Interviewer: The target is a minor capsid protein, or possibly one domain of it, and the binder is a 64-residue minibinder.

Target sequence: MESKIRHQYDALLALQPVGTAAVTADGSSVNAVDIYRIANGRGDVAGRYGIGSFDIVFYFKAATTGGATPETYTINVVTTDAAGANPVVQETFTVESNMIGDPYVLAFHPASLKLKDADAAKVKLTIDVAGTAPSLDFYAFVAPHSHQ

Starting binder: HSSDDGYSEGERIYLLQMITIPGYVKLEEEKGVTAEEFQQYLEYALDNVDTLEELRDYFERLAQ

Predicted complex (target, then binder):
């Protein structure tokens, strides 16, 4: 059996699409993702939450180091309302050298997000950089939580 | 409505990205493929392949 792969790609939930240029200054991810579009229909779409659990998957391709003032890279996972306003930080981490070259996965449950941000409707990233010549080359996407 | 390859819609999204990202990284590292060139390869693949397996094979052939 075959299926056209284009529609699956167009449904892609990329926060930082593959091939996006390295981040060299403080900023936001290329995209924000509507958390209600992540639901895959399994068990968790019935009842009071309306969306299922999901992962944010990061692939850290490269991070510049070795500057006179050491470079640092902080990723914040941020929810906003449907208009993209009223940001609330859900998770924060620093990119470490052992994350380069391997997928890094954070899992989220909508109820936990809404506990901190009752109006949560979208998720995005903010990236804080520091040091002499920061450059963080990474891609990130949202996917339904899976045990594959 | 969904493909009957045994994956949900969301699982196919995940697998598609886990093929595309490593595919780009390998092509960039081994062949010097730029992000712009990769985007052209990807657009061609999205219009011409029908399955995740075909997509993986496509990127593997490009990388040799």
């Amino acid at each position: 059996m075959e299926s056209k792969i284009r529609h699956q790609y167009d449904a892609l939930l990329a926060l930082q699409p593959v091939g996006t240029a390295a981040v060299t200054a403080d900023g936001s991810s290329v995209n924000a993702v509507d958390i209600y579009r992540i639901a895959n229909g399994r068990g968790d779409v019935a009842g009071r939450y309306g969306i299922g659990s999901f992962d944010i998957v990061f692939y850290f391709k490269a991070a510049t180091t070795g500057g006179a003032t050491p470079e640092t890279y902080t990723i914040n996972v941020v929810t906003t309302d449907a208009a993209g306003a009223n940001p609330v930080v859900q998770e924060t981490f620093t990119v470490e050298s052992n994350m380069i070259g391997d997928p890094y996965v954070l899992a989220f449950h909508p109820a936990s997000l809404k506990l901190k941000d009752a109006d949560a409707a979208k998720v995005k990233l903010t990236i804080d950089v520091a040091g002499t010549a920061p450059s963080l080359d990474f891609y990130a996407f949202v996917a339904p939580h899976s045990h594959q | 409505h969904s493909s009957d390859d045994g994956y949900s819609e969301g699982e196919r999204i995940y697998l598609l990205q886990m093929i595309t990202i490593p595919g780009y990284v390998k092509l960039e590292e081994e062949k010097g493929v730029t992000a712009e060139e990769f985007q052209q390869y990807l657009e061609y693949a999205l219009d011409n392949v029908d399955t995740l397996e075909e997509l993986r094979d496509y990127f593997e052939r490009l990388a040799q």

Where do they meet?

Designer: The site spans a target helix bearing Ile5, Arg6, Gln8 and Tyr9, a loop with Val18 and Gly19, and strands carrying Val57, Tyr59, Lys61, Tyr139 and Phe141. The binder faces it mainly with the first two of its three helices. Every structure and outcome here is computed, not measured.

Interviewer: With the starting binder as the baseline, what does p.Tyr24Thr do?

Designer: It is predicted to be strongly deleterious. In the baseline, Tyr24 of the binder's first helix lies against target Val18, Gly19 and Tyr139. The variant has no reliable placement, perhaps because threonine cannot cover that patch as a broad ring does.

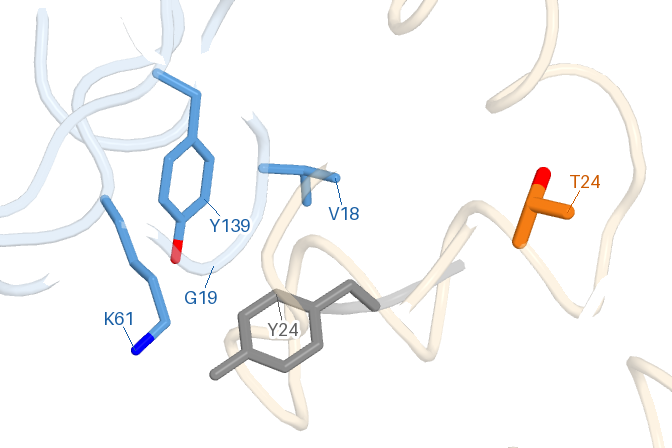
p.Tyr24Thr overlaid on the baseline pose, with the old side chain gray, the new one orange, and target Val18, Gly19, Lys61 and Tyr139 blue. Only one of the repeated predictions is pictured each time, with dashes for its possible hydrogen bonds; some don't hold up in repeat predictions, and the text doesn't count them.

Interviewer: And p.Arg12Tyr + p.Leu16Met + p.Ile21Ala?

Designer: That scores far below the baseline. On the first helix, Arg12 meets target Gln8, Leu16 meets target Ile5, Gln8 and Tyr9, and Ile21 nestles among target Val18, Tyr59, Tyr139 and Phe141. The variant's position is uncertain. Alanine could leave that hydrophobic cluster underfilled, though no substitution is isolated.

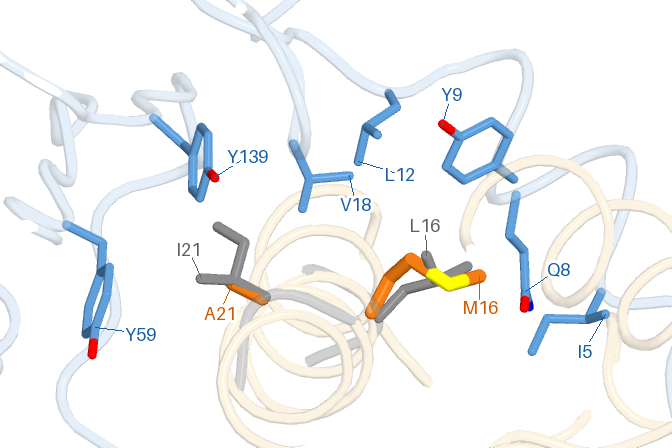
p.Ile21Ala and p.Leu16Met overlaid on the baseline pose, near target Gln8, Tyr9, Val18 and Tyr59.

Interviewer: What about p.Arg12Met + p.Leu16Phe + p.Glu54Leu?

Designer: The calculation strongly disfavors it. No dependable complex emerges. Glu54, in the binder's third helix, has no regular target contact to lose, so suspicion falls on the two residues facing the target helix, but an effect on the binder's fold is possible too.

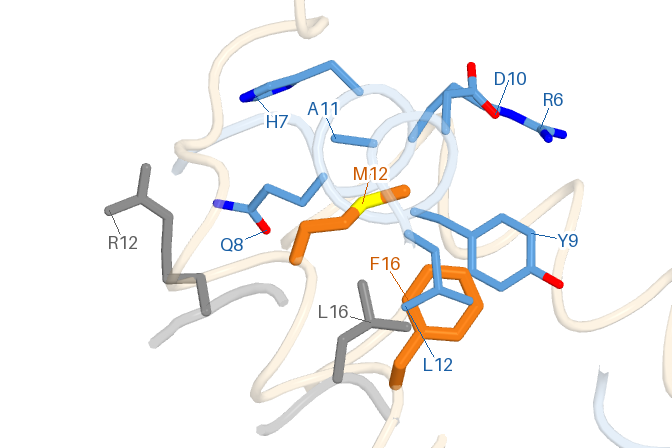
p.Leu16Phe and p.Arg12Met overlaid on the baseline pose, beside target Gln8 and Tyr9.

Interviewer: How does p.Arg12Phe + p.Tyr14Asn + p.Ile21Gln fare?

Designer: It is predicted to impair binding severely, and its docking is unresolved. Tyr14, on the binder's first helix, normally rests on target Val57, Phe141 and Ala143. Polar amides there and at position 21 probably suit these hydrophobic surfaces poorly, although the change at 12 may contribute.

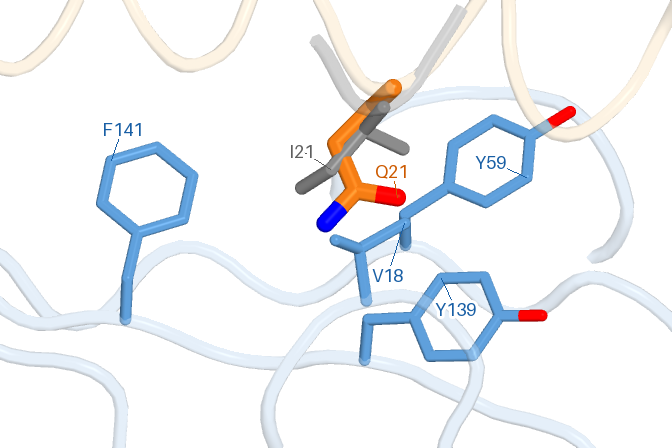
p.Ile21Gln overlaid on the baseline pose, among target Val18, Tyr59, Tyr139 and Phe141.

Interviewer: And p.Tyr14Thr alone?

Designer: It scores below the baseline. The model cannot place it with confidence. Threonine is presumably too short to replace the ring against target Val57 and Phe141.

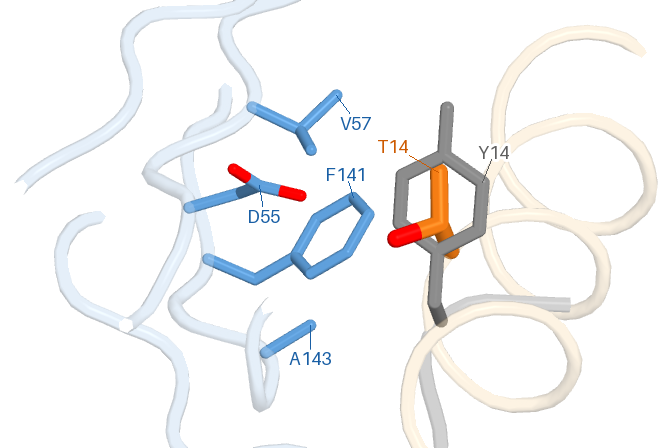
p.Tyr14Thr beside target Val57, Phe141 and Ala143.

Interviewer: What happens with p.Tyr24Ser + p.Leu42Ile?

Designer: The pair is predicted to be highly deleterious. It has no trustworthy pose. Serine removes the ring at binder position 24, as threonine does, which may be enough. Leu42, in the second helix, leans on target Tyr9, and isoleucine's separate effect is unknown.

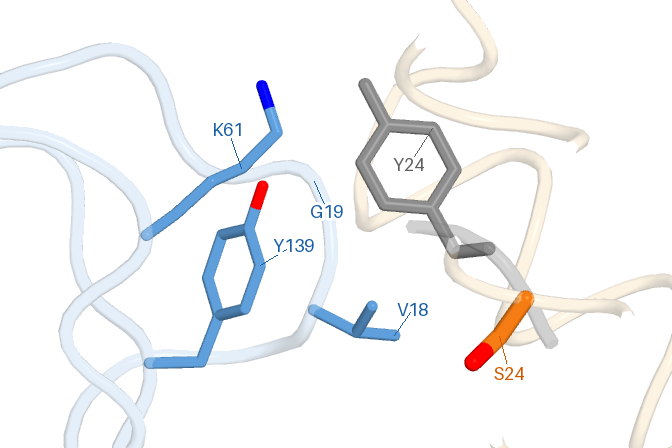
p.Tyr24Ser overlaid on the baseline pose, near target Val18, Gly19 and Tyr139.

Interviewer: And p.Tyr14Glu + p.Tyr24Gln + p.Asp47Leu?

Designer: This falls far below the baseline. Both binder rings become polar chains, and leucine cannot make the salt bridge from second-helix Asp47 to target Arg6. With no settled pose, these losses cannot be weighed separately.

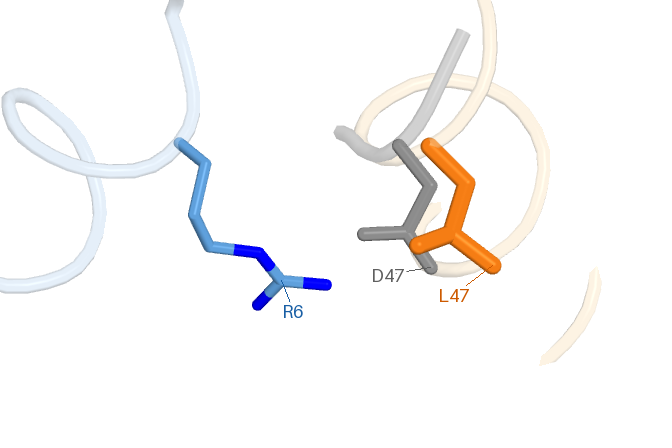
p.Asp47Leu overlaid on the baseline pose, beside target Arg6.

Interviewer: What does p.Gln17Gly do?

Designer: It is predicted to improve binding and becomes the baseline. Gln17, in the binder's first helix, sits against target Leu12 and Phe141, whereas glycine only grazes Phe141. Binder Ile13 gains target Ala143, while Leu16 loses target Ile5. Glycine usually destabilizes helices, but removing a polar side chain from this hydrophobic spot may let the helix settle better.

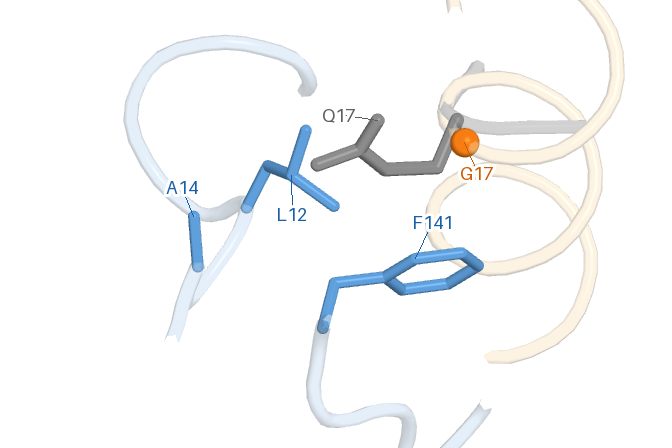
p.Gln17Gly near target Leu12, Ala14 and Phe141.

Interviewer: How about p.Thr20Ile + p.Ala35Pro + p.Leu55Ala?

Designer: The calculation favors it, so all three carry forward. In the first helix, Thr20 only brushes target Val18, while isoleucine fits against both Val18 and Tyr9. Second-helix Pro35 keeps alanine's contact with target Gly19. Third-helix Ala55 skims target Ile5, where Leu55 now lacks a stable contact, and binder Leu16 gains target Leu12. The added hydrophobic packing at 20 is a plausible cause, but is not isolated.

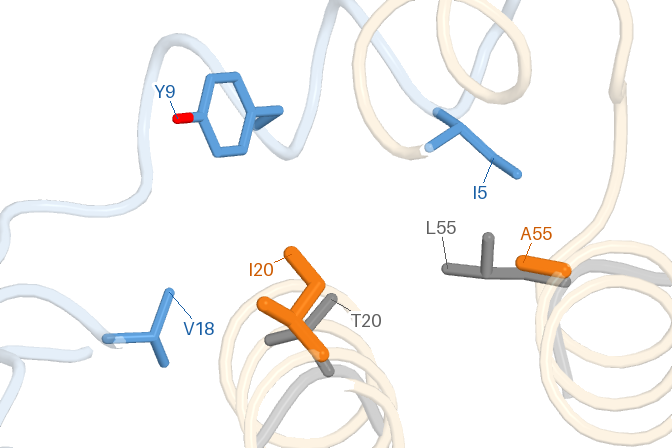
p.Thr20Ile and p.Leu55Ala with target Ile5, Tyr9 and Val18.

Interviewer: And p.Glu11Tyr?

Designer: It is disfavored. First-helix Glu11 lies against target Ser146, whereas tyrosine meets target Gln8, and binder Ile13 loses target Ala143. The ring may pull this end of the helix away from the target's C-terminal stretch.

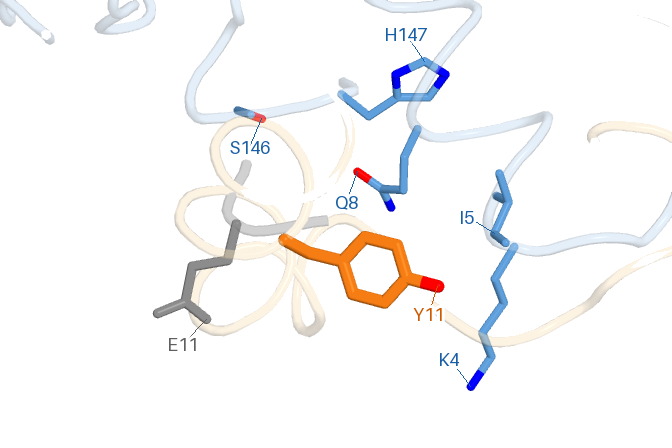
p.Glu11Tyr near target Gln8, Ser146 and His147.

Interviewer: What about p.Ala45Phe?

Designer: The prediction is a large impairment of binding. Ala45, in the second helix, hardly reaches target Ser3. Phenylalanine presses on target Ile5, but binder Val49 loses that same residue and Leu16 loses target Leu12. The bulk seems to displace existing packing.

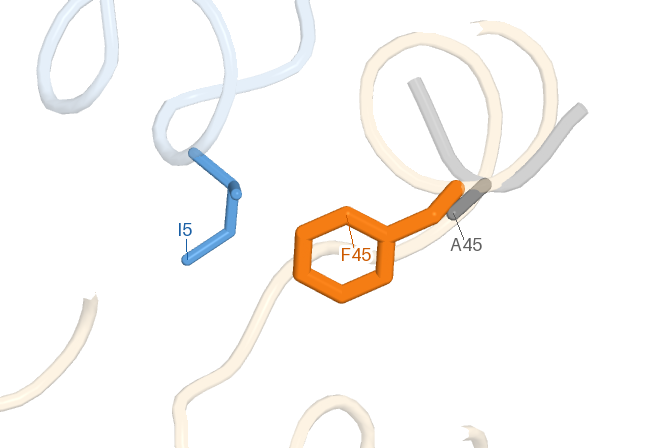
p.Ala45Phe beside target Ile5.

Interviewer: How does p.Gly6His + p.Pro22Arg compare?

Designer: It scores above the baseline and replaces it. Binder loop position 6 has no persistent target contact either way. Arg22 lightly touches target Pro103, a contact proline lacks, while binder Leu16 loses target Leu12. These contacts do not explain the gain. Removing a proline from the first helix might steady it, but that is conjecture.

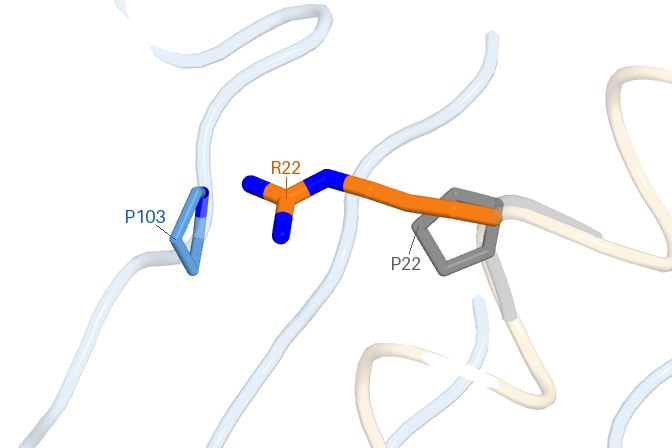
p.Pro22Arg beside target Pro103.

Interviewer: And p.Ile13Trp + p.Leu52Phe?

Designer: Together they are predicted to be deleterious. Binder Ile13 contacts target Ala11, Leu12, Ala143 and Pro144; tryptophan keeps those and adds Gln8 and Leu13. In the third helix, Phe52 rests on target Ile5, which leucine only grazes. Added contact does not account for the decline, though crowding might.

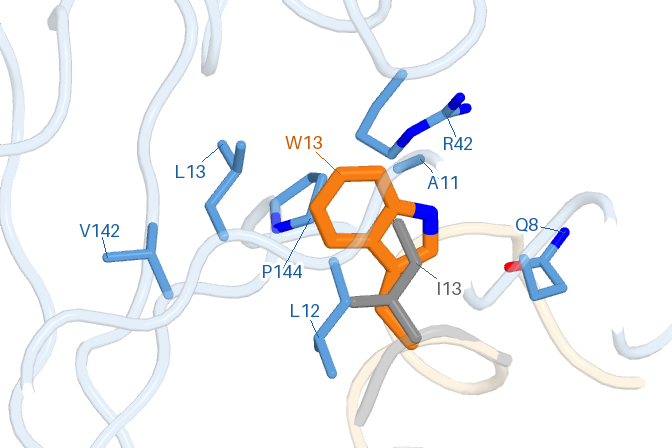
p.Ile13Trp among target Gln8, Ala11, Leu12, Leu13 and Pro144.

Interviewer: What of p.Glu11Gln + p.Pro35Ala + p.Asp50Asn?

Designer: It is predicted to be neutral, so the baseline stays. Binder Gln11 keeps a faint contact with target Ser146 but drops those with His147 and Gln148. Ala35 still meets target Gly19, and loop residue 50 still skims target Ser3, Lys4 and Ile5. Neither the charges nor the proline appear essential, unless effects cancel.

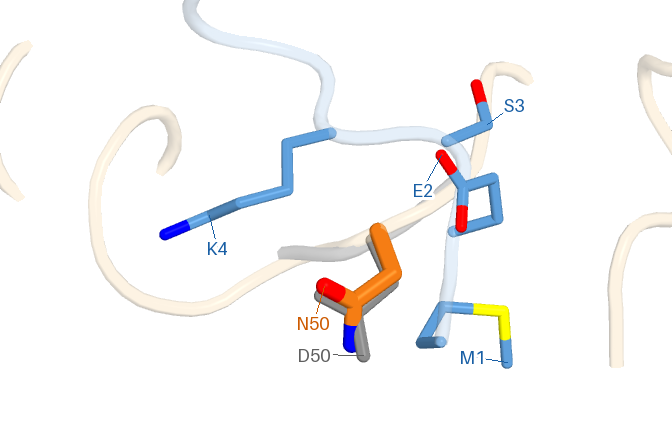
p.Asp50Asn near target Met1, Glu2, Ser3 and Lys4.

Interviewer: And p.Glu9Asn?

Designer: It scores about level with the baseline and is not kept. This first-helix residue trades glancing contacts with target His7, Gln8 and Gly41 for one with Pro144, and binder Leu16 regains target Ile5. The position looks peripheral.

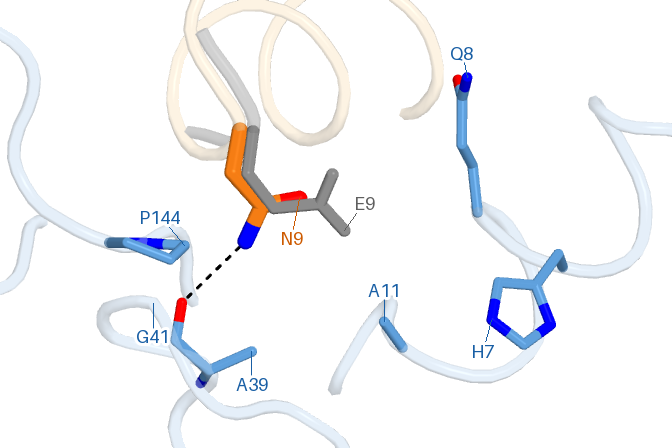
p.Glu9Asn near target His7, Gln8, Gly41 and Pro144.

Interviewer: What does p.Arg12Gln + p.Asp50Asn do?

Designer: Predicted binding is essentially unchanged, and the baseline stands. Binder Gln12 hydrogen-bonds to target Gln8 where arginine packs against it, and Asn50 keeps aspartate's light contacts. Position 12 apparently does not need a charge.

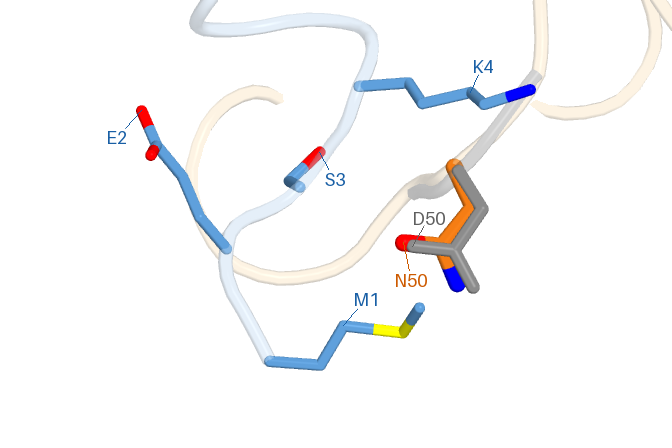
p.Asp50Asn beside target Ser3 and Lys4.

Interviewer: How about p.Tyr24Leu?

Designer: It is strongly disfavored. Again there is no credible placement. Leucine is hydrophobic, so that alone seems insufficient over target Val18, Gly19 and Tyr139. Tyrosine's flat ring, reach or hydroxyl probably matters.

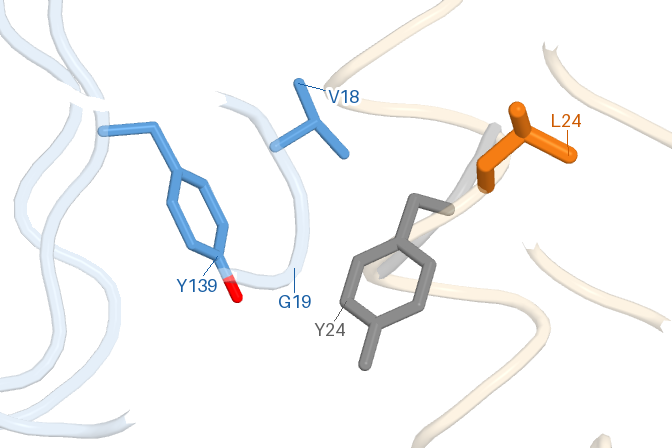
p.Tyr24Leu overlaid on the baseline pose, near target Val18, Gly19 and Tyr139.

Interviewer: And p.Phe38Val + p.Asp50Ser?

Designer: That variant scores far below the baseline. Its pose is uncertain. Phe38, in the binder's second helix, covers target Val18, which the shorter valine may fail to reach. Position 50 tolerates asparagine, making the lost ring the likelier cause, though serine is not excluded.

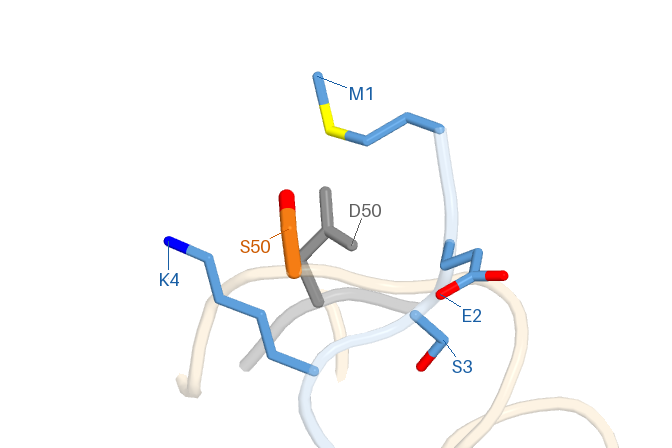
p.Asp50Ser overlaid on the baseline pose, near target Ser3 and Lys4.

Interviewer: Which design comes out best overall?

Designer: The one carrying p.Gly6His + p.Gln17Gly + p.Thr20Ile + p.Pro22Arg + p.Ala35Pro + p.Leu55Ala. It scores far above the start, with a confidently predicted interface.

Its sequence: HSSDDHYSEGERIYLLGMIIIRGYVKLEEEKGVTPEEFQQYLEYALDNVDTLEEARDYFERLAQ

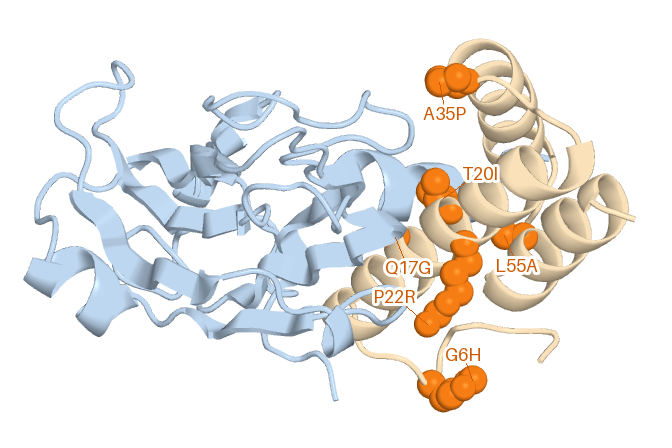
The final complex, with the target pale blue, the binder pale orange, and side chains differing from the start as orange spheres.

Interviewer: So what does this target want from a binder?

Designer: The predictions favor hydrophobic cover around target Val18 and the neighboring aromatics, supplied by binder Ile20, Ile21, Tyr24 and Phe38, with Met18 on target Phe141. Single substitutions support tyrosine at 24 and 14 and glycine at 17, while the evidence for 20, 21 and 38 comes from combinations.

Along the target helix, the best model uses aliphatic side chains at binder positions 13, 16, 42, 46 and 49. Binder Glu43 and Asp47 pair with target Arg6, and Glu28 with target Lys61, though no salt bridge is tested alone. Binder positions 9, 11, 12 and 50 tolerate polar amides.

The calculations disfavor shrinking the hydrophobic anchors or making them polar, and adding rings at binder position 11, at 45, or at 13 and 52 together. Fit appears to count for more than bulk.